# Mutating an antibody Fv against a beetle lipocalin-family protein

The target was a lipocalin/cytosolic fatty-acid binding domain-containing protein from the beetle group Cucujiformia, possibly a single domain of it.

Target sequence: MVLIEGKYAHQKSENLDEYFKANGVPYIPRKMMCSTNPTVEISKSGDKWTITTTTMFRTVAYTFKLGEGYEEHMPGTVLKSTTTLEGDKLITVCVAPNGSETVRTYSFSDEGMILTYKHKESQQEAIRHFKRL

The binder was an antibody Fv, with VH and VL each numbered sequentially.

Starting sequences: VH: DVQLQESGPSLVKPSQTLSLTCSVTGDSVDSNIWSWIRKFPGNRLEYMGFVLKDGETKYNPSLKSRISITRDTSKNQYYLDLNSVTTEDTATYYCANLEGDYWGQGTLVTVSA VL: DIVLTQSPATLSVTPGNSVSLSCRASQSVFDNLHWYQQKSHESPRLLIKYADERISGIPSRFSGSGSGTDFTLSINSVETEDFGMYFCQQILQLPITFGGGTKLEIK

Structure prediction before any mutation:
């Protein structure tokens, strides 16, 4: 049984620029997002989950119930997102106003967390590696 | 504590190249996105360009044929070269990070014969 | 280029009164709008990032609002140290651009 709640520090990323480019993220926000080393905190209170991402630029938090939609604000768009728990993974499906879909998968281990991103239309994928704090 | 300090000439003749240095302390020059910004007489600010963490540069199109931004990681500095200056390039020049939370004190450069 | 139009150009105020400074973008920048203060002989100082996020250490009398094309910097109970120039900046699109500034001066 892997612990999901906790704080995670960014270690490295792979293919993040190409992923955001395929998602249509404008140049400046895209380069800023790729240059960050976020800290992610995942917490649960009752049936509500909160995922808080902190960078040197911003702190953004989303509180949600599993299976229920919520809004995520990205540069230039607002996504309709739903997070589910499948086994010991958190899976967030995001739908843009134009209908394009992206998926983030949070995979946990004793060492930390791997965040995998997939843009369904282009099939571009990216990875962020986090160490458990 | 990140600190930025501009250095270079205060007077440059027309047609010469304006060369400025930004010395960075408290952070690595390859760990942030660093920029040059200038303020003209009359309080108009112009974003000149920046250099990304991987060394890629982007310039204001109004300057692209004249501007070069480079860096030296061993000295922890980055540089502005502006070629073929005219009196219209007289301004206070600032180094800053892209996010805008760190600025140097600024250096006035006058272009005059 | 995204043009940022600041108004008024000059705003005269008696200390203790409140003011609002306007910045309008020629096209939507969503929330990618920053506010700077620049006093005489000083470098610009970032006050508000992303339209409404006050920078740590900036007094709570400063606040930002707006999104899209219309943005406001509000200063409640202006203090004598607040006089100077105020600039907005969009950071969505190249080239990065600034507004023409608003001079806040003592009445």
């Amino acid at each position: 049984m892997v612990l999901i709640e906790g704080k995670y520090a960014h270690q490295k990323s792979e293919n993040l620029d190409e992923y955001f480019k395929a998602n249509g993220v404008p140049y400046i926000p895209r380069k800023m997002m790729c240059s960050t080393n976020p800290t992610v905190e995942i917490s649960k209170s009752g049936d509500k989950w909160t995922i808080t991402t902190t960078t040197m630029f911003r702190t953004v938090a989303y509180t949600f119930k599993l299976g229920e939609g919520y809004e995520e604000h990205m540069p230039g768009t607002v996504l309709k997102s739903t997070t589910t728990l499948e086994g010991d993974k958190l899976i967030t499906v995001c739908v843009a106003p134009n209908g394009s879909e992206t998926v983030r998968t949070y995979s946990f281990s004793d060492e930390g967390m791997i965040l995998t991103y997939k843009h369904k239309e282009s099939q571009q994928e990216a990875i962020r590696h986090f160490k458990r704090l | 504590d990140v600190q930025l300090q501009e250095s270079g000439p205060s007077l440059v003749k027309p047609s010469q190249t304006l060369s400025l240095t930004c010395s960075v302390t408290g952070d690595s020059v390859d760990s942030n996105i660093w920029s040059w910004i200038r303020k003209f007489p009359g309080n108009r600010l112009e974003y000149m360009g920046f250099v990304l963490k991987d060394g890629e540069t982007k310039y204001n199109p109004s300057l692209k044929s004249r501007i070069s931004i480079t860096r030296d990681t061993s000295k922890n500095q980055y540089y502005l070269d502006l070629n073929s200056v005219t009196t219209e390039d007289t301004a206070t020049y600032y180094c800053a990070n892209l996010e805008g939370d760190y600025w140097g004190q600024g250096t006035l450069v006058t272009v005059s014969a | 280029d995204i043009v940022l139009t600041q108004s008024p150009a000059t705003l005269s105020v008696t200390p203790g009164n409140s003011v609002s400074l306007s910045c309008r973008a020629s096209q939507s920048v969503f929330d990618n709008l920053h506010w700077y203060q620049q006093k005489s002989h000083e470098s610009p100082r970032l006050l508000i990032k992303y339209a409404d996020e006050r920078i740590s250490g900036i007094p709570s009398r400063f606040s930002g609002s707006g999104s899209g094309t219309d943005f406001t910097l509000s200063i409640n109970s202006v203090e004598t140290e607040d006089f100077g120039m105020y600039f907005c900046q969009q950071i969505l699109q190249l080239p990065i651009t600034f507004g023409g500034g608003t001079k806040l001066e003592i009445k």

The site on the target comprised helical residues Y27, I28, P29, K31, M32 and S35, strand residue T77, and loop residues P26, M56, F57, R58, P75 and G76. All structures and binding effects reported here were predicted, not measured. Each step was built on the best design so far, called the current lead.

## Step 1: VH L98K

VH L98, in CDR-H3, packed against target M32. As a result of L98K, much of the predicted affinity was lost. No reliable pose emerged, perhaps because a charged amine was poorly suited to the nonpolar surface around the methionine. The starting design remained the lead.

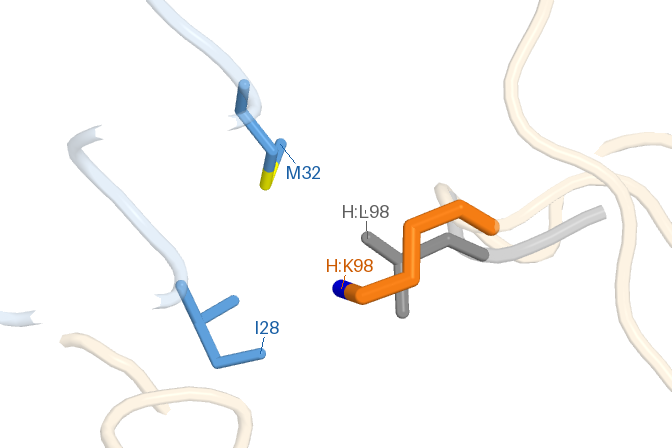
VH L98K beside target I28 and M32, with the old side chain gray, the new one orange and target residues blue. Only one of the repeated predictions is pictured each time, with dashes for its possible hydrogen bonds; the description keeps to bonds found in a majority of the models.

## Step 2: VH E56L

VH E56, in CDR-H2, hydrogen-bonded to target Y27 and formed a salt bridge with target K31. In summary, E56L was predicted to be a neutral change, and it was not kept. Leucine only grazed target Y27. The polar bonds apparently contributed little overall, as is common when water competes for the same groups.

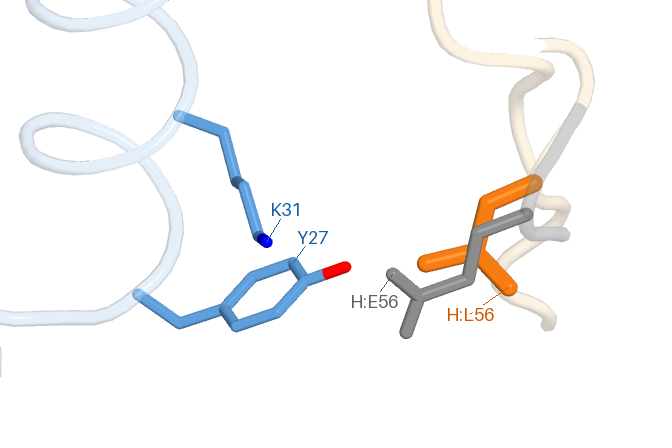
VH E56L with target Y27 and K31.

## Step 3: VL D31T and L92V

VL D31, in CDR-L1, formed a salt bridge with target R58, while VL L92, in CDR-L3, rested on target P26. With both mutations, binding was expected to stay about level with the current lead, which was retained.

Threonine hydrogen-bonded to the backbone of target G76. Valine still touched target P26 and added a main-chain hydrogen bond to target I28. These gains may have offset the loss of the salt bridge and of packing by VH F50 and VL Y50.

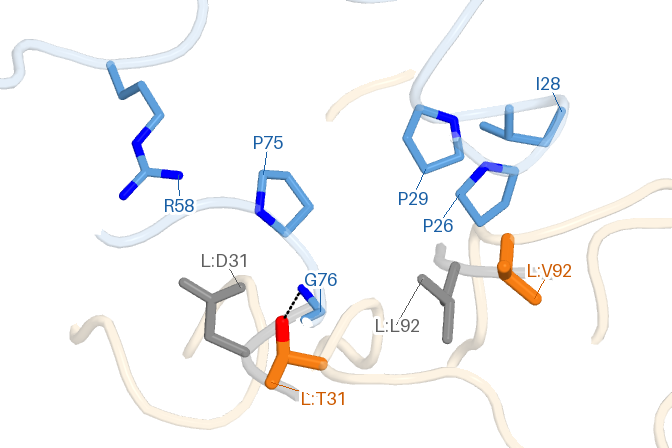
VL L92V and D31T with target P26, I28, R58 and G76.

## Step 4: VH L52Y, VL F30S and VL L94F

VH L52 (CDR-H2) lay against target K31, VL F30 (CDR-L1) against target G76, and VL L94 (CDR-L3) against target Y27 and I28. For predicted binding, the combination was detrimental, and it was dropped.

Tyrosine packed against target K31 and S35 and hydrogen-bonded to the K31 backbone. However, serine scarcely reached target G76, and phenylalanine kept only target I28. Lost VL packing may have outweighed the new bond, although no mutation was tested separately.

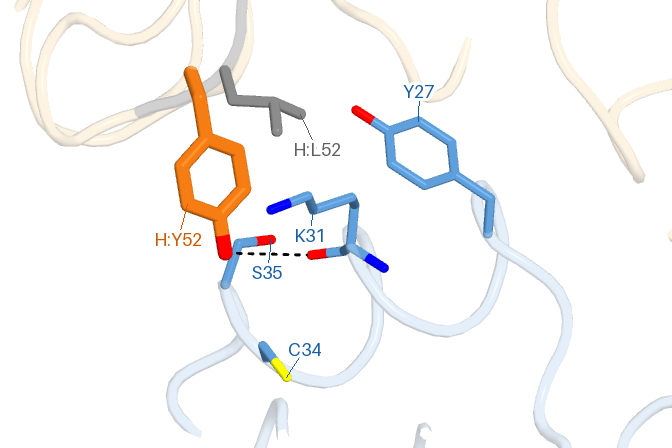
VH L52Y with target Y27, K31, C34 and S35.

## Step 5: VH F50Y, VH K53V and VL L92V

In CDR-H2, VH F50 packed against target Y27, and VH K53 touched target S35 and hydrogen-bonded to its backbone. VL L92 contacted target P26. Due to these mutations, the modelled interaction was severely undermined, and the variant was discarded without a dependable pose. Because L92V had been tolerated in step 3, the added hydroxyl at VH 50 or the lost amine at VH 53 was the likelier cause.

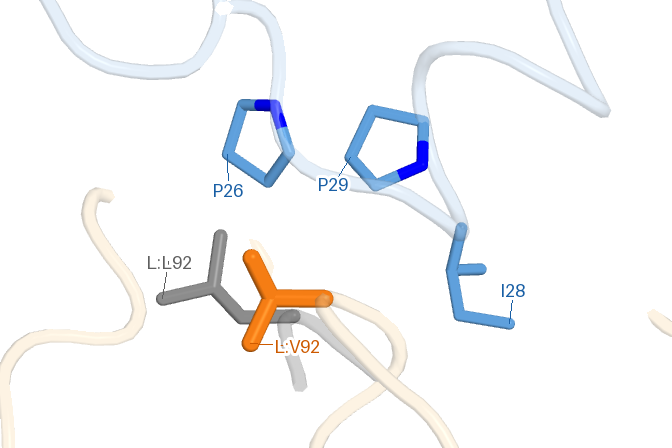
VL L92V with target P26, I28 and P29.

## Step 6: VH F50Y, VL F30D and VL Y50F

The original rings, VH F50, VL F30 and VL Y50 (CDR-L2), met target Y27, G76 and R58, respectively. After these substitutions, predicted affinity fell sharply, and none was retained. The complex could not be modelled with confidence. F50Y was shared with step 5, but exchanging a packing ring for a charged aspartate could also have been costly.

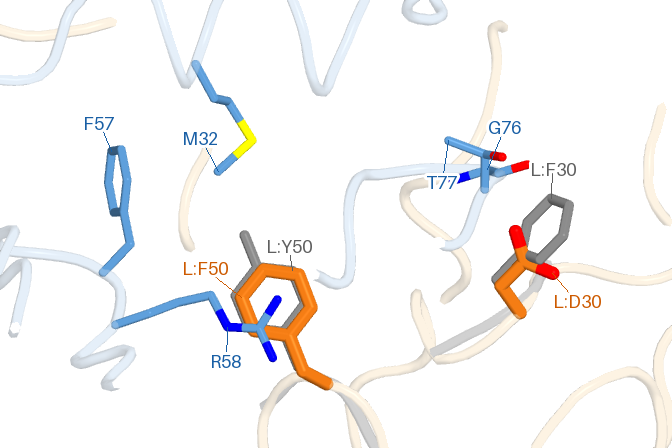
VL Y50F and F30D, overlaid on the earlier design's pose, with target F57, R58, G76 and T77.

## Step 7: VH F50N and VL I96V

VH F50 and VL I96 (CDR-L3) covered the neighboring target residues Y27 and I28. The prediction for F50N with I96V was a major setback, so the lead stood. The pose was uncertain, but both replacements were smaller and asparagine was polar, which plausibly left this hydrophobic patch poorly covered.

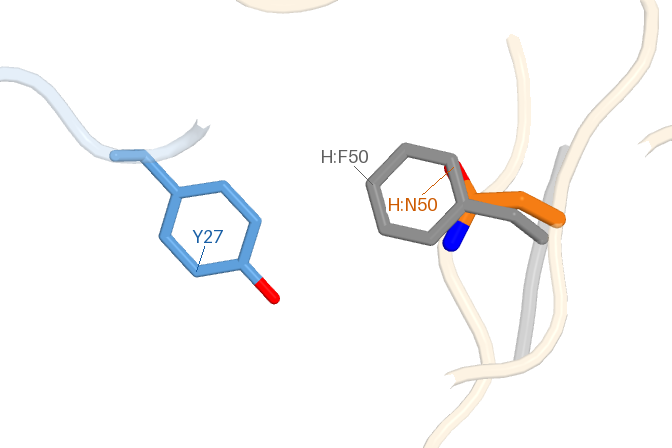
VH F50N with target Y27.

## Step 8: VH L52F, VL K49R and VL E53H

VH L52 touched target K31, framework residue VL K49 hydrogen-bonded to the backbone of target F57, and VL E53 (CDR-L2) paired with target R58. Binding of the triple mutant was expected to decrease relative to the current lead, and it was set aside.

Phenylalanine reached target Y27 as well as K31, and arginine kept the backbone bond while packing against target F57. Histidine lost the salt bridge, only brushing target R58 and T59. Either that loss or the bulkier side chains could have been responsible.

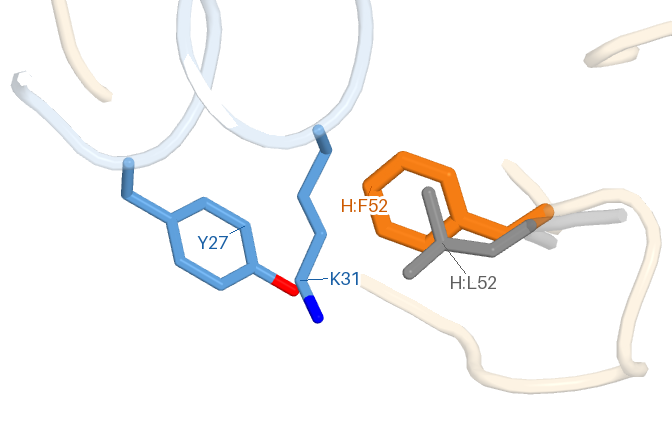
VH L52F with target Y27 and K31.

## Step 9: VL Y50Q

The ring of VL Y50 lay against target R58. As far as modelled binding went, Y50Q was detrimental and was not adopted. Glutamine hardly touched the arginine, and the salt bridge from VL D31 also disappeared. Aromatic faces suit arginine's flat, charged end, so the tyrosine may have held it in place for pairing.

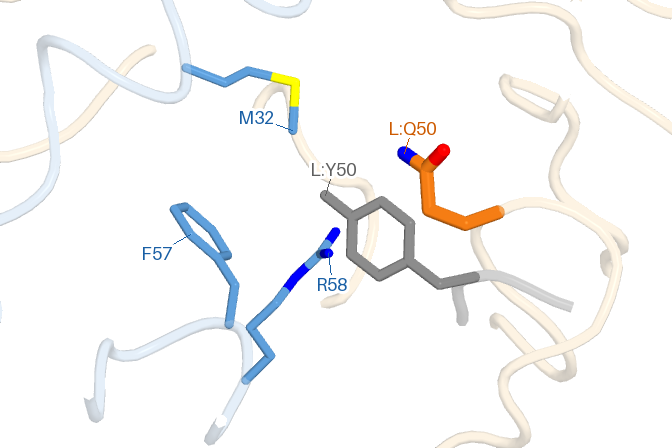
VL Y50Q with target M32, F57 and R58.

## Step 10: VH E56M, VH E99L and VL I96Y

VH E56 bonded to target Y27 and K31, VH E99 (CDR-H3) packed against target M32 and F57, and VL I96 touched target I28. These mutations greatly weakened the predicted interaction and were abandoned. No trustworthy pose was available to explain why. Since VH 56 had tolerated leucine, suspicion fell on E99L or on crowding by the tyrosine.

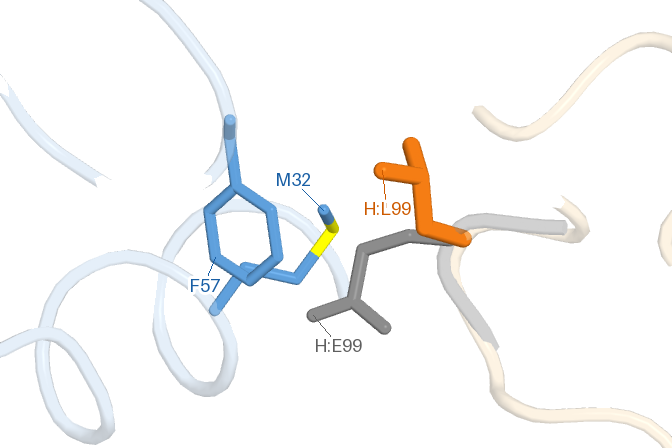
VH E99L, overlaid on the earlier design's pose, with target M32 and F57.

## Step 11: VL N32Y

VL N32, in CDR-L1, made only glancing contact with target P29. As a result of N32Y, predicted affinity was gained, and the variant became the current lead.

Tyrosine packed against target P29 and P75, although VH E99 lost contact with target M32. Proline rings stack well on aromatic faces, and the larger side chain probably filled space that asparagine had left open.

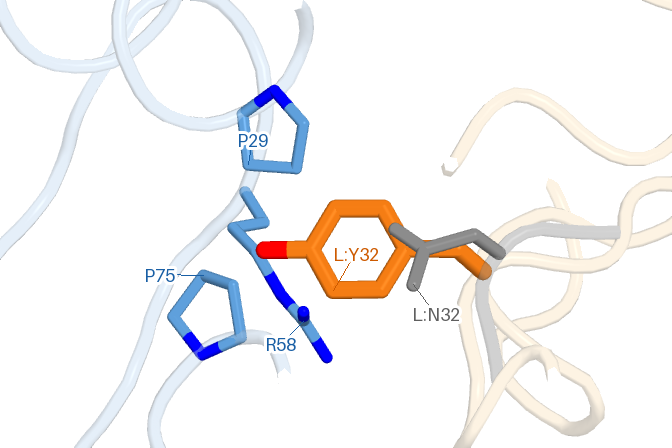
VL N32Y with target P29, R58 and P75.

## Step 12: VH L52P

VH L52 packed against target K31. In the prediction, L52P amounted to a setback, and leucine was kept. Proline lost that contact and barely reached target Y27, while VH E56 lost its hydrogen bond to the same tyrosine. The short, rigid residue may have both removed packing and altered the loop.

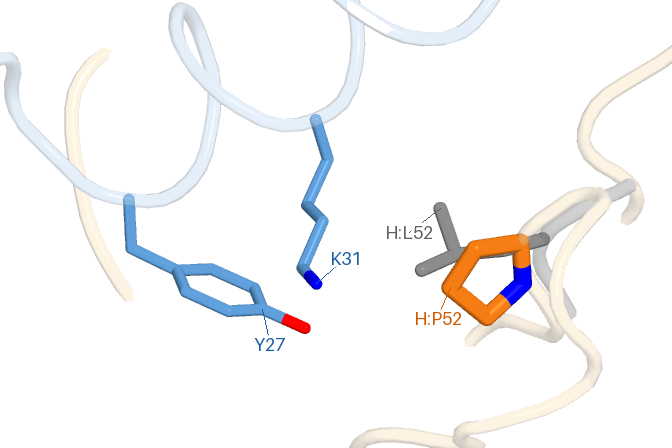
VH L52P with target Y27 and K31.

## Step 13: VH L52M

Methionine replaced the same leucine beside target K31. Binding was expected to decrease relative to the current lead, which stayed in place.

Methionine still touched target K31, and VL L92 gained target P29. However, VH F50 and K53 lost their packing on target Y27 and S35, respectively, and VH E56 lost its hydrogen bond. With all four replacements at VH 52 occurring in poorer designs, leucine's branched shape seemed to matter more than hydrophobicity alone.

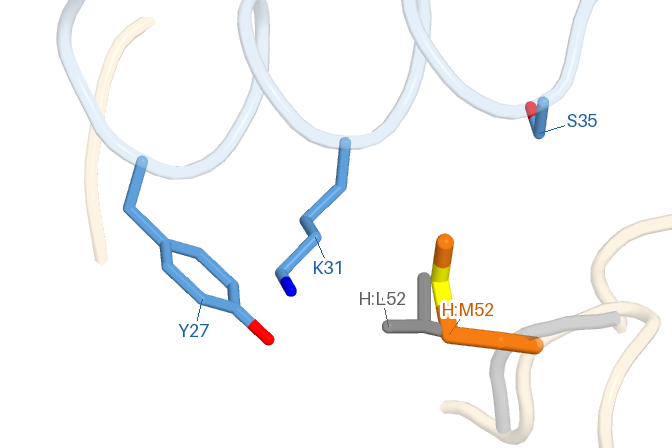
VH L52M with target Y27, K31 and S35.

## Step 14: VH F50R and VL E53P

VH F50 contacted target Y27, and VL E53 formed a salt bridge with target R58. For computed binding, this pair was highly detrimental and was rejected. No convincing pose was found. Arginine would have brought charge to a largely nonpolar patch near target K31, though proline might also have distorted CDR-L2.

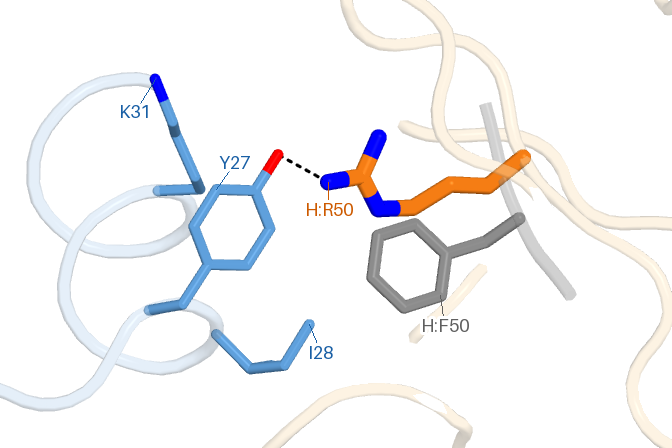
VH F50R with target Y27, I28 and K31.

## Step 15: VH K58Y and VL L92V

VH K58, in CDR-H2, lay along target Y27, and VL L92 touched target P26. The predicted strength of the interaction was essentially undisturbed by the pair, and the lead did not change.

Tyrosine packed against target Y27 and K31, while valine kept target P26 and made main-chain hydrogen bonds to target Y27 and I28. Meanwhile, VH L52 lost target K31, VH F50 shifted to target I28, and VH E56 lost its hydrogen bond. Contacts seemed to have been traded with little net benefit.

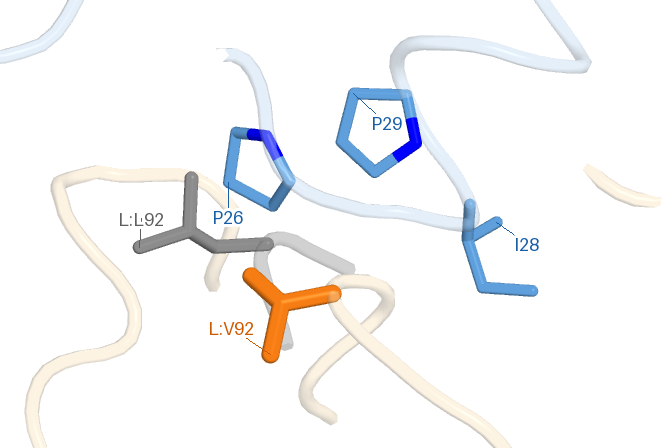
VL L92V with target P26, I28 and P29.

## Step 16: VH I33F, VL Q93Y and VL L94P

VH I33 (CDR-H1) barely reached target S35 and F57, and VL Q93 (CDR-L3) only skimmed target I28. VL L94 packed against target Y27 and I28. With these mutations, predicted affinity was gained, and all three entered the current lead.

Phenylalanine covered target K31, M32 and S35, tyrosine met target P26, and proline preserved the leucine's contacts. VH F50, VL F30 and VL L92 also gained packing, while VH L98 and VL I91 lost target M32. Rings at underused positions probably improved the fit, but their contributions could not be separated from proline's.

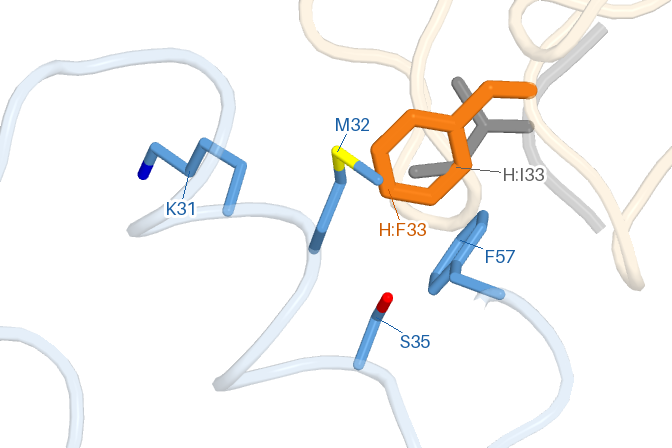
VH I33F with target K31, M32, S35 and F57.

## Step 17: VH W34R and VL E53D

VH W34, in CDR-H1, had no persistent contact with the target, whereas VL E53 had paired with target R58. The prediction for W34R with E53D was an improvement, and both were carried forward.

Neither new residue touched the target consistently, so the contacts did not explain the gain. The VL 53 salt bridge was apparently dispensable. Because this tryptophan is usually buried in VH, the variant's folding would merit checking.

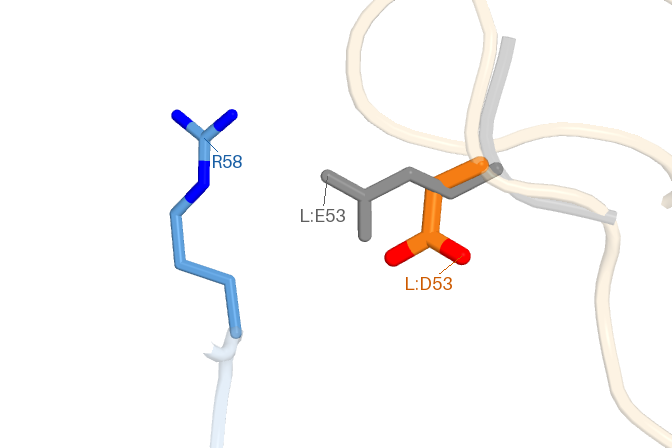
VL E53D with target R58.

## The final design

The best design carried VH I33F and W34R with VL N32Y, E53D, Q93Y and L94P. It was predicted to bind far better than the starting Fv, through a confidently modelled interface.

Final sequences: VH: DVQLQESGPSLVKPSQTLSLTCSVTGDSVDSNFRSWIRKFPGNRLEYMGFVLKDGETKYNPSLKSRISITRDTSKNQYYLDLNSVTTEDTATYYCANLEGDYWGQGTLVTVSA VL: DIVLTQSPATLSVTPGNSVSLSCRASQSVFDYLHWYQQKSHESPRLLIKYADDRISGIPSRFSGSGSGTDFTLSINSVETEDFGMYFCQQILYPPITFGGGTKLEIK

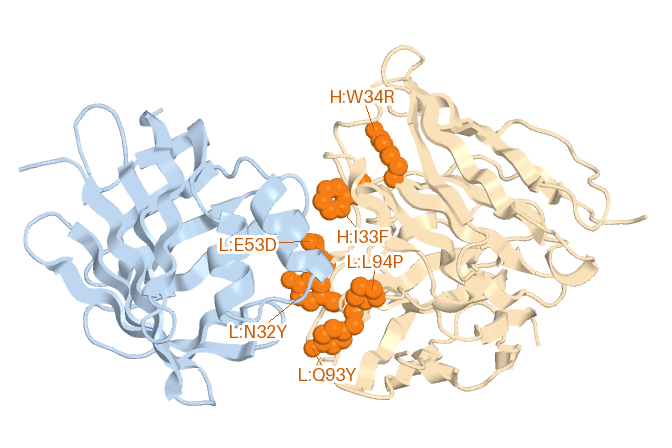
The final complex, with the target pale blue, the binder pale orange and side chains differing from the start as orange spheres.

## What the target favored in a binder

The predictions favored aromatic and nonpolar cover over the target's helix and nearby prolines. The clearest case was tyrosine at VL 32, against target P29 and P75. Phenylalanine at VH 33, over target K31, M32 and S35, and tyrosine at VL 93, beside target P26, were supported only jointly with VL P94.

Target Y27 and I28 were served by VH F50, VL P94 and VL I96, and target K31 by leucine at VH 52. Target R58 favored the ring of VL Y50, with VL D31 alongside. VH K53 and VL K49 supplied hydrogen bonds to the target backbone, while individual salt bridges appeared replaceable.

The predictions argued against lysine at VH 98, glutamine at VL 50 and replacement of VH L52. Every variant lacking VH F50 fared far worse, although each carried other mutations. Extra contacts alone did not ensure stronger predicted binding, particularly when existing packing was lost in exchange.